The starting design was a 94-residue helical minibinder set against a DUF192 domain-containing protein from Thermincola.

Target sequence: MYIVNTSAGMVLANKVKVADKWLTRLVGLLNRKNFFAGEALLIKPCKGVHTCFMRFPIDVLFLDMNNAIIGIYKNLPPFRCTKVFSRAFQVVELPAGTVEKTGTKLGDKITIESN

Starting binder sequence: DDEFIEFIKKMLSIKNREEFTDFFYSLLERLEEDEDDEELGFEIFLALVYYYYEYYEGGDPDDFLDYLFEILDFSEEEKEAFRTLIRLLKKEKQ

Predicted starting complex, target first:
């Protein structure tokens, strides 16, 4: 599975896990000690993210129903909560620094590819 | 039932933030064996909220609980049951 910023022409991740059950959405990345370039967590449905007990910071993208980026948190540290994005349908969590390195911006379009 | 009671006793016996952090991560290690363990999921959620009420000083723990209820789509019945449980646990610790 690939997550691509088609507006910037950049692959954001090629090793993606999906959190789409109550337990996996609750846990997220809490059970991880590391989170490396090329990895992502796709959380769906999701309108807000907490990083409580996280072991590393992350970048967070909030996506609307058309997979346009409507919210970005860069280098979100542990023990934080994002605001609630009422228009968000899903969230992509990425290693900290990915947004900056790829030039990812609000309004960019995300494509999620199964192959 | 007996497993949940032992979880509660263990959680309430913890004396400091560092010990609680170790306890919390031990719950997460158990998760690797079964991603659909609803009882373990409830234990993780309860421990997370309890940490905020007992040890976290960066904000109002009631606001954190409300935030979690919203982002995890809790029903009104689930919210009330959980608030009652938190009140009882705080009373027992005193």
């Amino acid at each position: 599975m690939y997550i691509v910023n088609t507006s910037a022409g950049m692959v954001l991740a090629n090793k993606v896990k999906v959190a789409d059950k109550w337990l996996t959405r609750l846990v997220g990345l809490l059970n991880r000690k590391n989170f490396f370039a090329g990895e992502a967590l796709l959380i769906k449905p999701c309108k807000g993210v907490h990083t409580c007990f996280m072991r590393f910071p992350i970048d967070v993208l909030f996506l609307d129903m058309n997979n346009a980026i409507i919210g970005i948190y860069k280098n979100l540290p542990p023990f934080r909560c994002t605001k609630v994005f009422s228009r968000a349908f899903q969230v992509v969590e990425l290693p900290a620094g990915t947004v900056e390195k790829t030039g990812t911006k609000l309004g960019d379009k995300i494509t999620i590819e199964s192959n | 039932d007996d497993e949940f009671i032992e979880f509660i006793k263990k959680m309430l016996s913890i004396k400091n933030r560092e010990e609680f952090t170790d306890f919390f991560y031990s719950l997460l290690e158990r998760l690797e064996e079964d991603e659909d363990d609803e009882e373990l999921g409830f234990e993780i959620f309860l421990a997370l909220v309890y940490y905020y009420y007992e040890y976290y000083e960066g904000g109002d723990p009631d606001d954190f609980l409300d935030y979690l209820f919203e982002i995890l789509d809790f029903s009104e019945e689930e919210k009330e049951a959980f608030r009652t449980l938190i009140r009882l646990l705080k009373k027992e610790k005193q």

The binder's second and third helices lay against the target's Phe53 and a target helix carrying Leu23, Leu26 and Val27. Its fourth helix ran along target loops around Gly48, His50 and Cys81, and the loop after it reached target Trp22 and Arg25.

Every structure and binding outcome here came from computation, not experiment. In each round, a script made substitutions in the baseline, the best binder up to that point.

## Round 1: Tyr52→Gly

Tyr52, in the binder's third helix, rested against target Cys52. Under Tyr52→Gly, predicted binding was essentially unaffected, and the baseline stood. Glycine made no steady contact, so the ring's packing apparently contributed little.

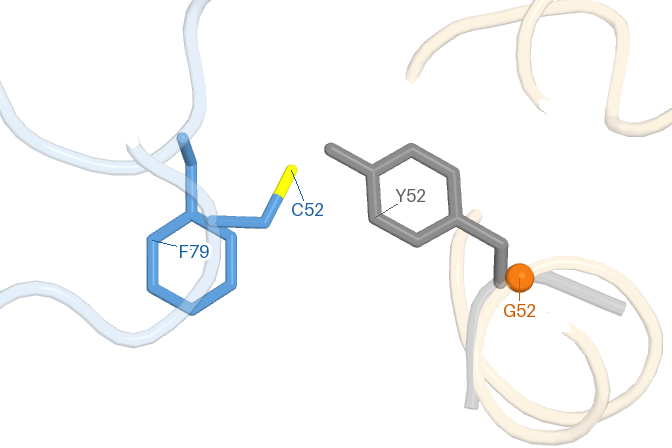
Tyr52→Gly near target Cys52 and Phe79, with the old side chain in gray, the new in orange and target residues in blue. Throughout, dashed lines are the polar contacts of just the one model drawn; the text goes by what most predictions agree on, which may be fewer bonds.

## Round 2: Glu35→Lys + Asp37→Phe + Tyr51→Ile

The binder's loop residues Glu35 and Asp37 grazed target Leu23, while Tyr51 in helix 3 packed against target Phe53 and Phe79. Computed binding placed the variant far below the baseline. Phe37 settled on Leu23, but Lys35 had no steady partner, Ile51 lost Phe79, and binder Asp36 lost its salt bridge to target Lys21. Either the shorter side chain at 51 or the loop's altered charge could have been responsible.

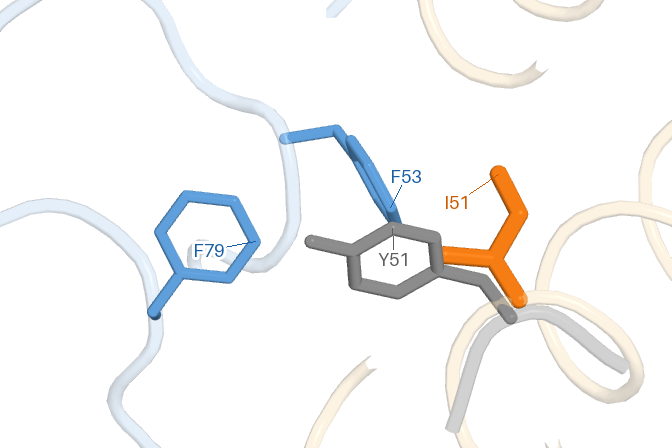
Tyr51→Ile beside target Phe53 and Phe79.

## Round 3: Ile71→Ala

Ile71, in helix 4, touched target Gly48 and hydrogen-bonded through its backbone to target Arg25. Following Ile71→Ala, predicted binding was enhanced, and this became the baseline.

Ala71 kept Gly48 and formed a backbone-to-backbone hydrogen bond with target Lys47. Some packing elsewhere disappeared, but binder Phe20 reached target Phe53 and binder Glu38 hydrogen-bonded to target Trp22. The smaller side chain probably let the two backbones fit together more closely.

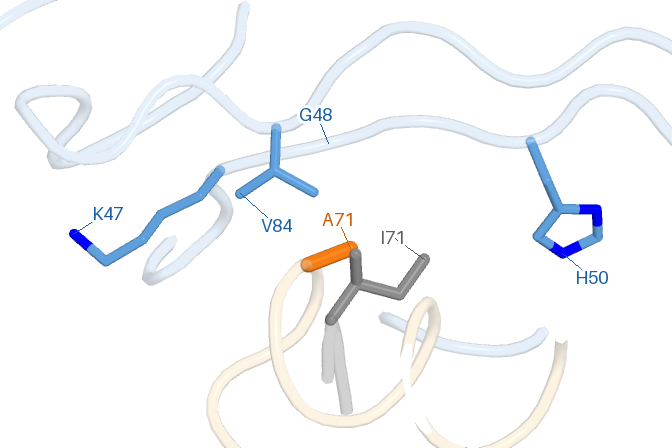
Ile71→Ala with target Lys47, Gly48, His50 and Val84.

## Round 4: Tyr25→Phe + Tyr67→Phe + Phe74→Trp

Tyr25 in helix 2 hydrogen-bonded to the backbone of target Phe53. Tyr67 in helix 4 lay among target Gly48, Val49, Cys81, Thr82 and Val84, hydrogen-bonding to Val49 and Thr82. The loop residue Phe74 leaned on target Trp22.

Adding these substitutions was expected to weaken binding, so they were dropped. Both new phenylalanines still packed but lost the tyrosines' hydrogen bonds, while Trp74 also reached target Leu26. A missing hydroxyl or the extra bulk at 74 might explain the decline.

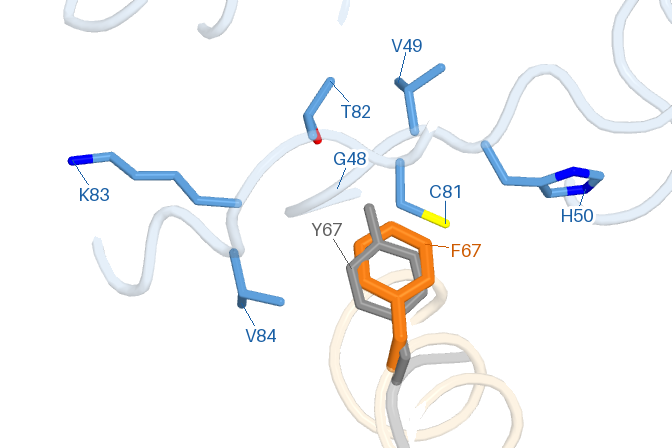
Tyr67→Phe among target Gly48, Val49, His50, Cys81, Thr82 and Val84.

## Round 5: Asp36→Ser + Tyr51→Arg + Tyr67→His

Binder Asp36 now only brushed target Lys21 and Leu23, while Tyr51 and Tyr67 held their earlier contacts. Under these substitutions, modelled binding was worse. Ser36 had no steady contact, Arg51 lost target Phe79, and His67 retained only target Cys81 and a hydrogen bond to the Thr82 backbone. The more polar replacements probably covered these greasy patches less well.

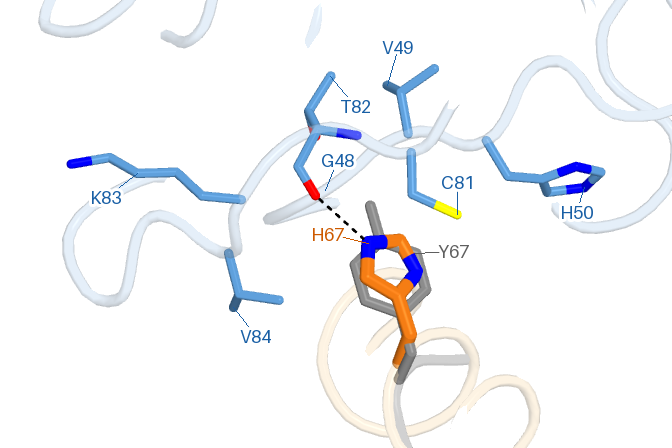
Tyr67→His near target Val49, Cys81, Thr82 and Val84.

## Round 6: Phe74→Gln

Phe74, just after helix 4, packed against target Trp22. The prediction for Phe74→Gln fell below the baseline. Glutamine only skimmed target Trp22 and Arg25, and binder Tyr67 slipped off target Gly48 and Val49. A flexible amide was probably a poor substitute for one aromatic ring against another.

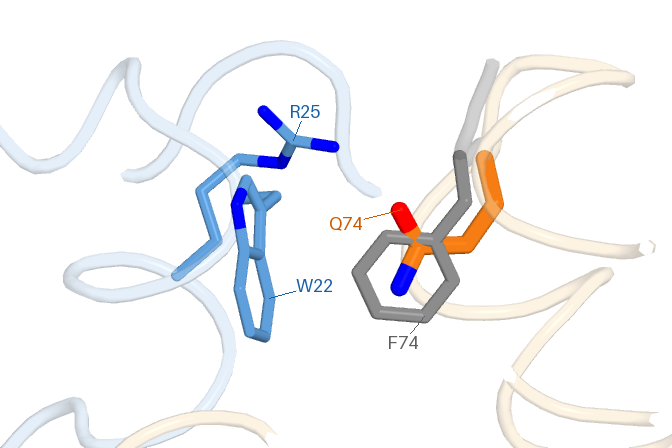
Phe74→Gln beside target Trp22 and Arg25.

## Round 7: Leu48→Asp

Leu48, in helix 3, nestled among target Leu26, His50 and Phe53. Following Leu48→Asp, predicted binding was sharply reduced. Aspartate hydrogen-bonded to His50 but gave up the packing. Burying a charge means stripping away its water, a cost the new bond was unlikely to repay.

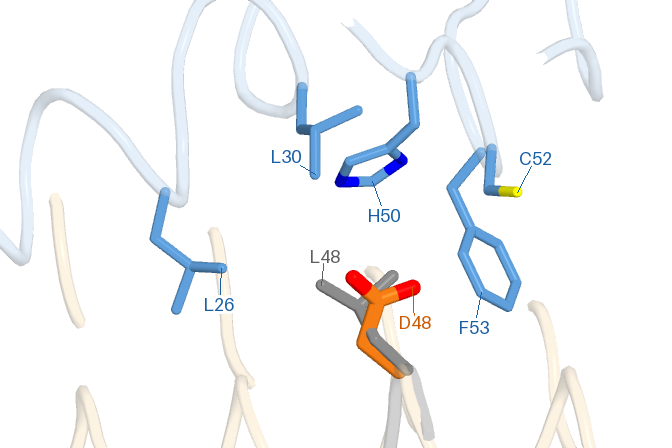
Leu48→Asp among target Leu26, His50 and Phe53.

## Round 8: Leu31→Arg + Leu48→Lys + Glu78→Asp

Leu31 in helix 2 touched target Leu23 and Val27, Leu48 filled the spot just described, and Glu78 in helix 5 lay against target Trp22. With these substitutions added, binding was expected to be far weaker. The binder could not be placed reliably, so no new contacts could be read. Charging two nonpolar contact positions was a plausible cause, consistent with round 7.

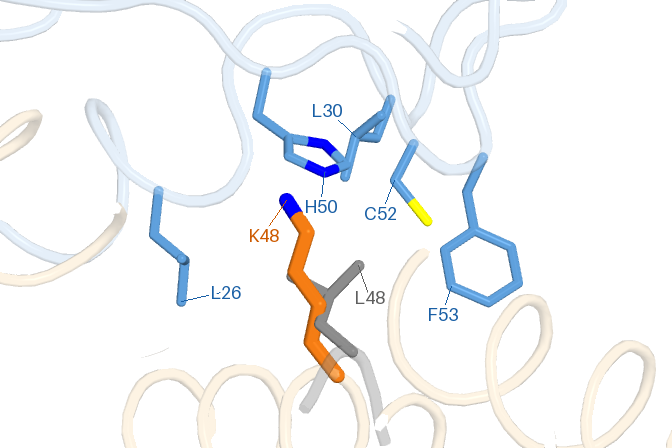
Leu48→Lys with target Leu26, His50 and Phe53.

## Round 9: Tyr51→Phe + Phe74→Met + Glu78→Arg

Binder Tyr51 spanned target Phe53 and Phe79, while Phe74 and Glu78 both met target Trp22. Under this combination, predicted binding was worse. Phe51 and Arg78 kept those partners, but Met74 hardly reached Trp22, and binder Phe42 lost it too. Looser packing around the tryptophan was the likeliest reason, echoing round 6.

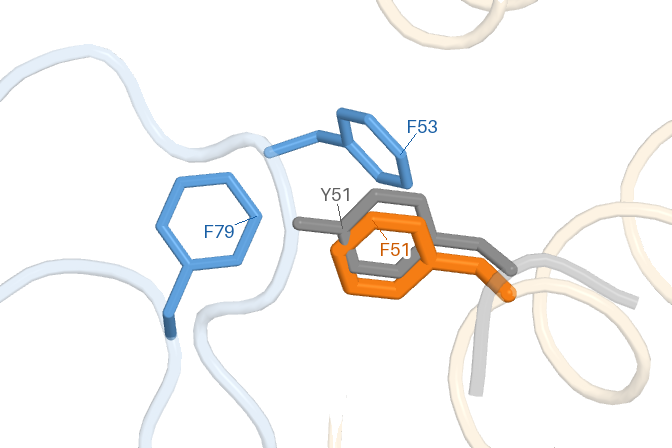
Tyr51→Phe beside target Phe53 and Phe79.

## Round 10: Thr21→Leu + Gly41→Phe + Tyr67→Leu

Thr21 in helix 2 touched target Phe53, Gly41 in helix 3 lay just within reach of target Trp22, Leu23 and Leu26, and Tyr67 sat between the target loops. Computed binding ranked the variant far below the baseline. No trustworthy binding arrangement emerged, leaving the cause open. Crowding at 41 and loss of the flat ring at 67 were both candidates.

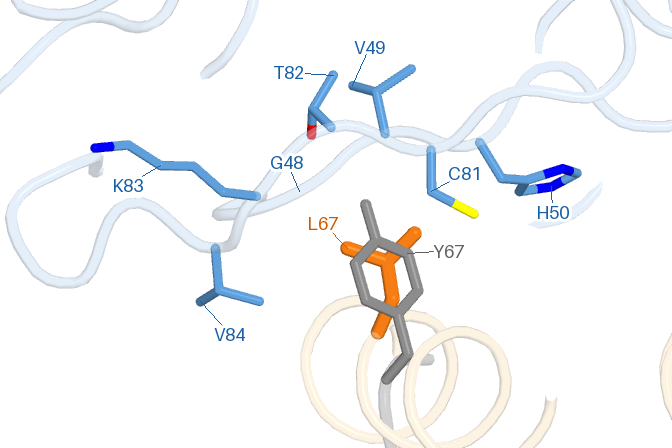
Tyr67→Leu with target Gly48, Val49, Cys81 and Val84.

## Round 11: Tyr67→Lys + Leu68→Phe + Phe82→Tyr

Beside Tyr67 and its broad footprint, binder Leu68 lightly touched target Leu26 and His50. Phe82 in helix 5 packed against target Trp22. Following these substitutions, modelled binding was greatly reduced. Phe68 met His50, but Lys67 only grazed target Cys81 and Thr82, and Tyr82 made no steady contact. Losing aromatic packing at two sites probably outweighed the gain.

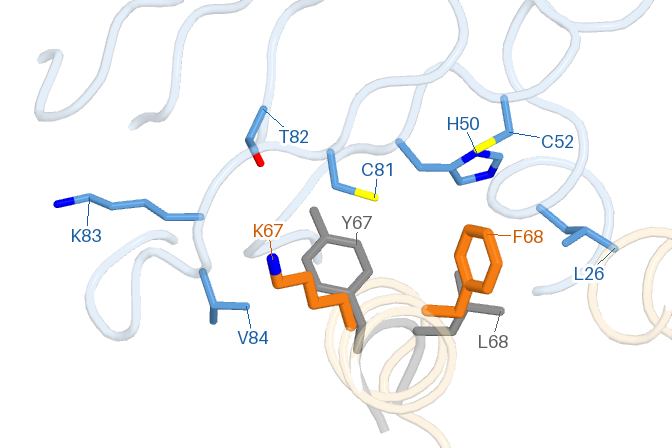
Tyr67→Lys + Leu68→Phe near target Leu26, His50, Cys81 and Thr82.

## Round 12: Tyr52→His + Tyr67→Phe + Asp73→Asn

Binder Tyr52 had no steady contact in this baseline, Tyr67 still hydrogen-bonded to target Val49 and Thr82, and the loop residue Asp73 touched target Pro45. Adding these substitutions was predicted to tighten binding, and all three were carried forward as the new baseline.

His52 reached target Cys52, and Asn73 kept Pro45 while gaining a backbone hydrogen bond to target Arg25. Phe67 lost the hydrogen bonds and Thr82 but added target His50. No single substitution could be credited. However, Phe67 had also appeared in round 4, so its hydroxyl seemed dispensable and the earlier decline more likely involved position 25 or 74.

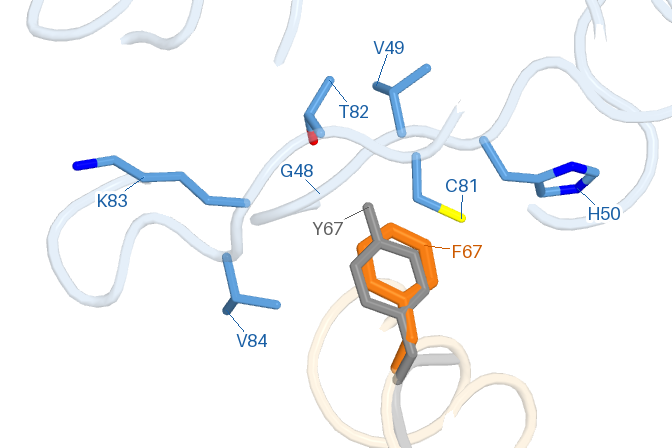
Tyr67→Phe among target Gly48, Val49, His50, Cys81 and Val84.

## Round 13: Phe64→Lys

Phe64, in helix 4, packed against target His50 and Cys81. Under Phe64→Lys, predicted binding was far worse. Lysine only brushed Cys81, and binder Phe67 also lost His50. The two neighbouring rings probably formed a shared nonpolar surface that a charged, flexible chain could not maintain.

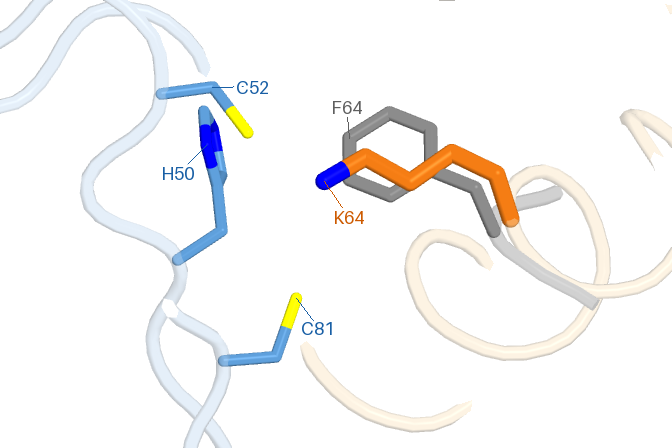
Phe64→Lys near target His50, Cys52 and Cys81.

## Round 14: Tyr51→Phe

Binder Tyr51 still lay against target Phe53 and Phe79. Computed binding put Tyr51→Phe about level with the baseline, which was retained. Phenylalanine kept both contacts, unlike isoleucine or arginine earlier, suggesting that the ring mattered more than its hydroxyl. The hydrogen bond from binder Glu38 to target Trp22 vanished at little apparent cost.

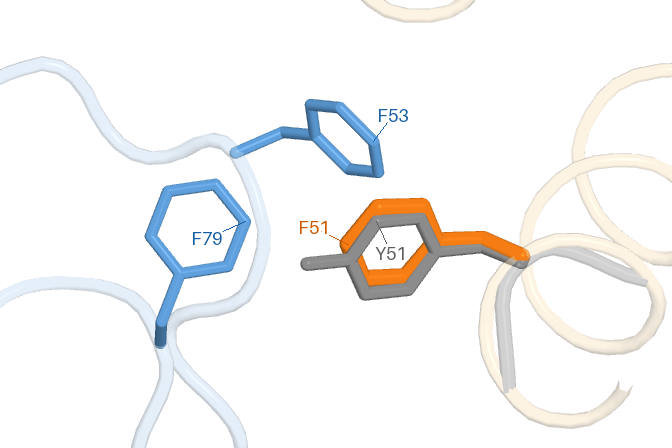
Tyr51→Phe with target Phe53 and Phe79.

## Round 15: Thr21→Arg + Phe67→Asp + Leu72→Gln

Binder Thr21 touched target Phe53, and Phe67 covered the target loops. Leu72, ending helix 4, packed against target Arg25 and Leu26 and made a backbone hydrogen bond to Arg25. Following these substitutions, predicted binding fell steeply. Arg21 kept Phe53, but Asp67 had no steady contact and Gln72 kept only its packing on Arg25. Binder Phe64 also came away, suggesting that helix 4 had lost much of its nonpolar grip.

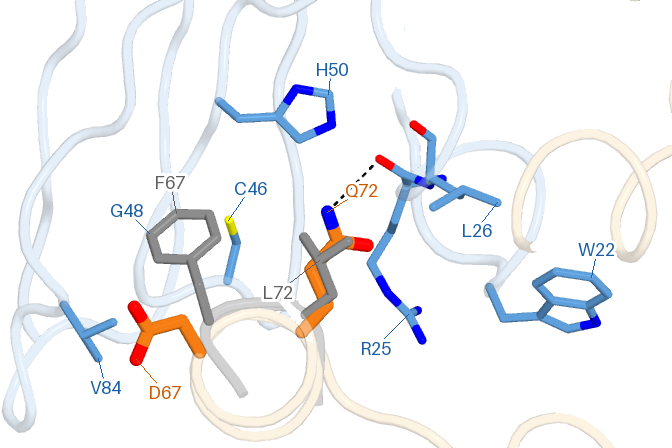
Leu72→Gln + Phe67→Asp near target Arg25, Leu26, Gly48, His50 and Val84.

## Round 16: Leu28→Gln + Gly41→Trp + Phe42→Leu

Leu28 in helix 2 rested on target Leu30 and Asn31. In helix 3, Gly41 skirted the target helix and Phe42 packed against target Trp22. With these substitutions, binding was expected to be much weaker.

Gln28 hydrogen-bonded to the backbones of target Leu30 and Phe53, Trp41 met target Leu23, Thr24 and Val27, and Leu42 only grazed Trp22. Meanwhile binder Phe20, Phe24 and Tyr25 each lost a contact. The bulky tryptophan or the polar glutamine may have shifted helix 2, so new contacts came at the expense of established ones.

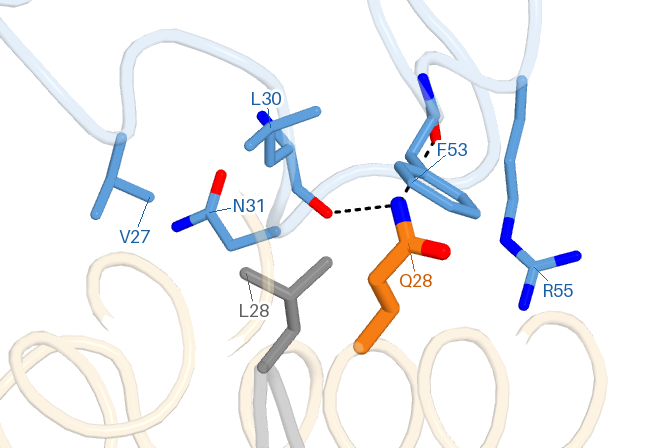
Leu28→Gln among target Val27, Leu30, Asn31 and Phe53.

## Round 17: Glu38→Ile + Leu68→Asn + Phe74→His

Glu38 in helix 3 hydrogen-bonded to and packed against target Trp22, which Phe74 also touched, while Leu68 met target Leu26. Under these substitutions, modelled binding was far worse. Ile38 and His74 scarcely reached Trp22, Asn68 had no steady partner, and binder Leu48 and Leu72 both lost Leu26. Uncovering these two hydrophobic target residues was the probable cause.

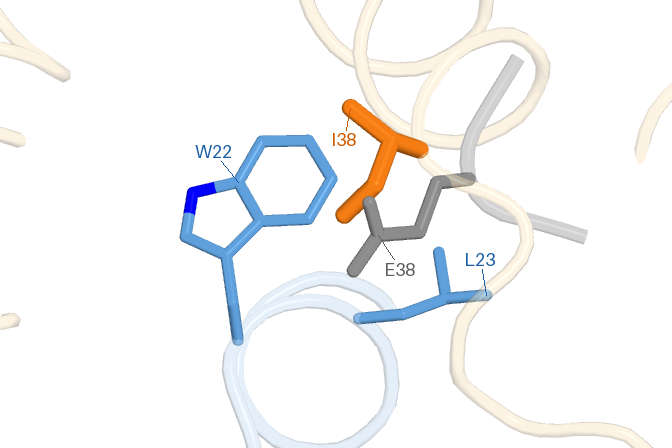
Glu38→Ile beside target Trp22 and Leu23.

## What the target wants from a binder

The best design overall came from round 12 and carried Tyr52→His + Tyr67→Phe + Ile71→Ala + Asp73→Asn. Its predicted binding was far better than the starting design's, with a confidently modelled interface.

Final binder sequence: DDEFIEFIKKMLSIKNREEFTDFFYSLLERLEEDEDDEELGFEIFLALVYYHYEYYEGGDPDDFLDFLFEALNFSEEEKEAFRTLIRLLKKEKQ

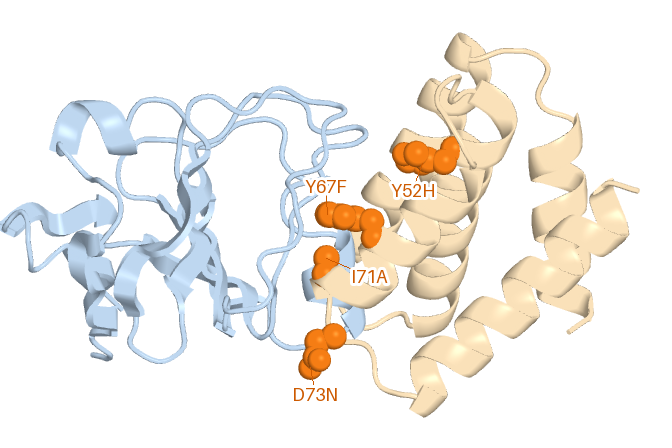
The whole final complex, with the target in pale blue, the binder in pale orange and side chains that differ from the start as orange spheres.

The predictions favored a largely nonpolar binding face. Single substitutions gave the clearest evidence, supporting leucine at binder position 48 against target Leu26, His50 and Phe53, phenylalanine at 64 against target His50 and Cys81, and phenylalanine at 74 against target Trp22. They also favored a small alanine at 71, beside the backbone of target Lys47 and Gly48. Position 51 accepted tyrosine or phenylalanine, and 52 tolerated losing its side chain.

Combined substitutions suggested, less firmly, keeping phenylalanine or tyrosine at binder position 67, leucines at 68 and 72, the rings of Phe42 and Phe82 around target Trp22, and Tyr25 with its hydrogen bond to target Phe53. His52 and Asn73 were favored only as part of a set.

The predictions argued against charge at binder positions 48 and 64, against replacing Phe74 with a polar residue and, more tentatively, against charge at 67 or bulk at 41. Where a new side-chain hydrogen bond replaced hydrophobic packing, they favored the packing.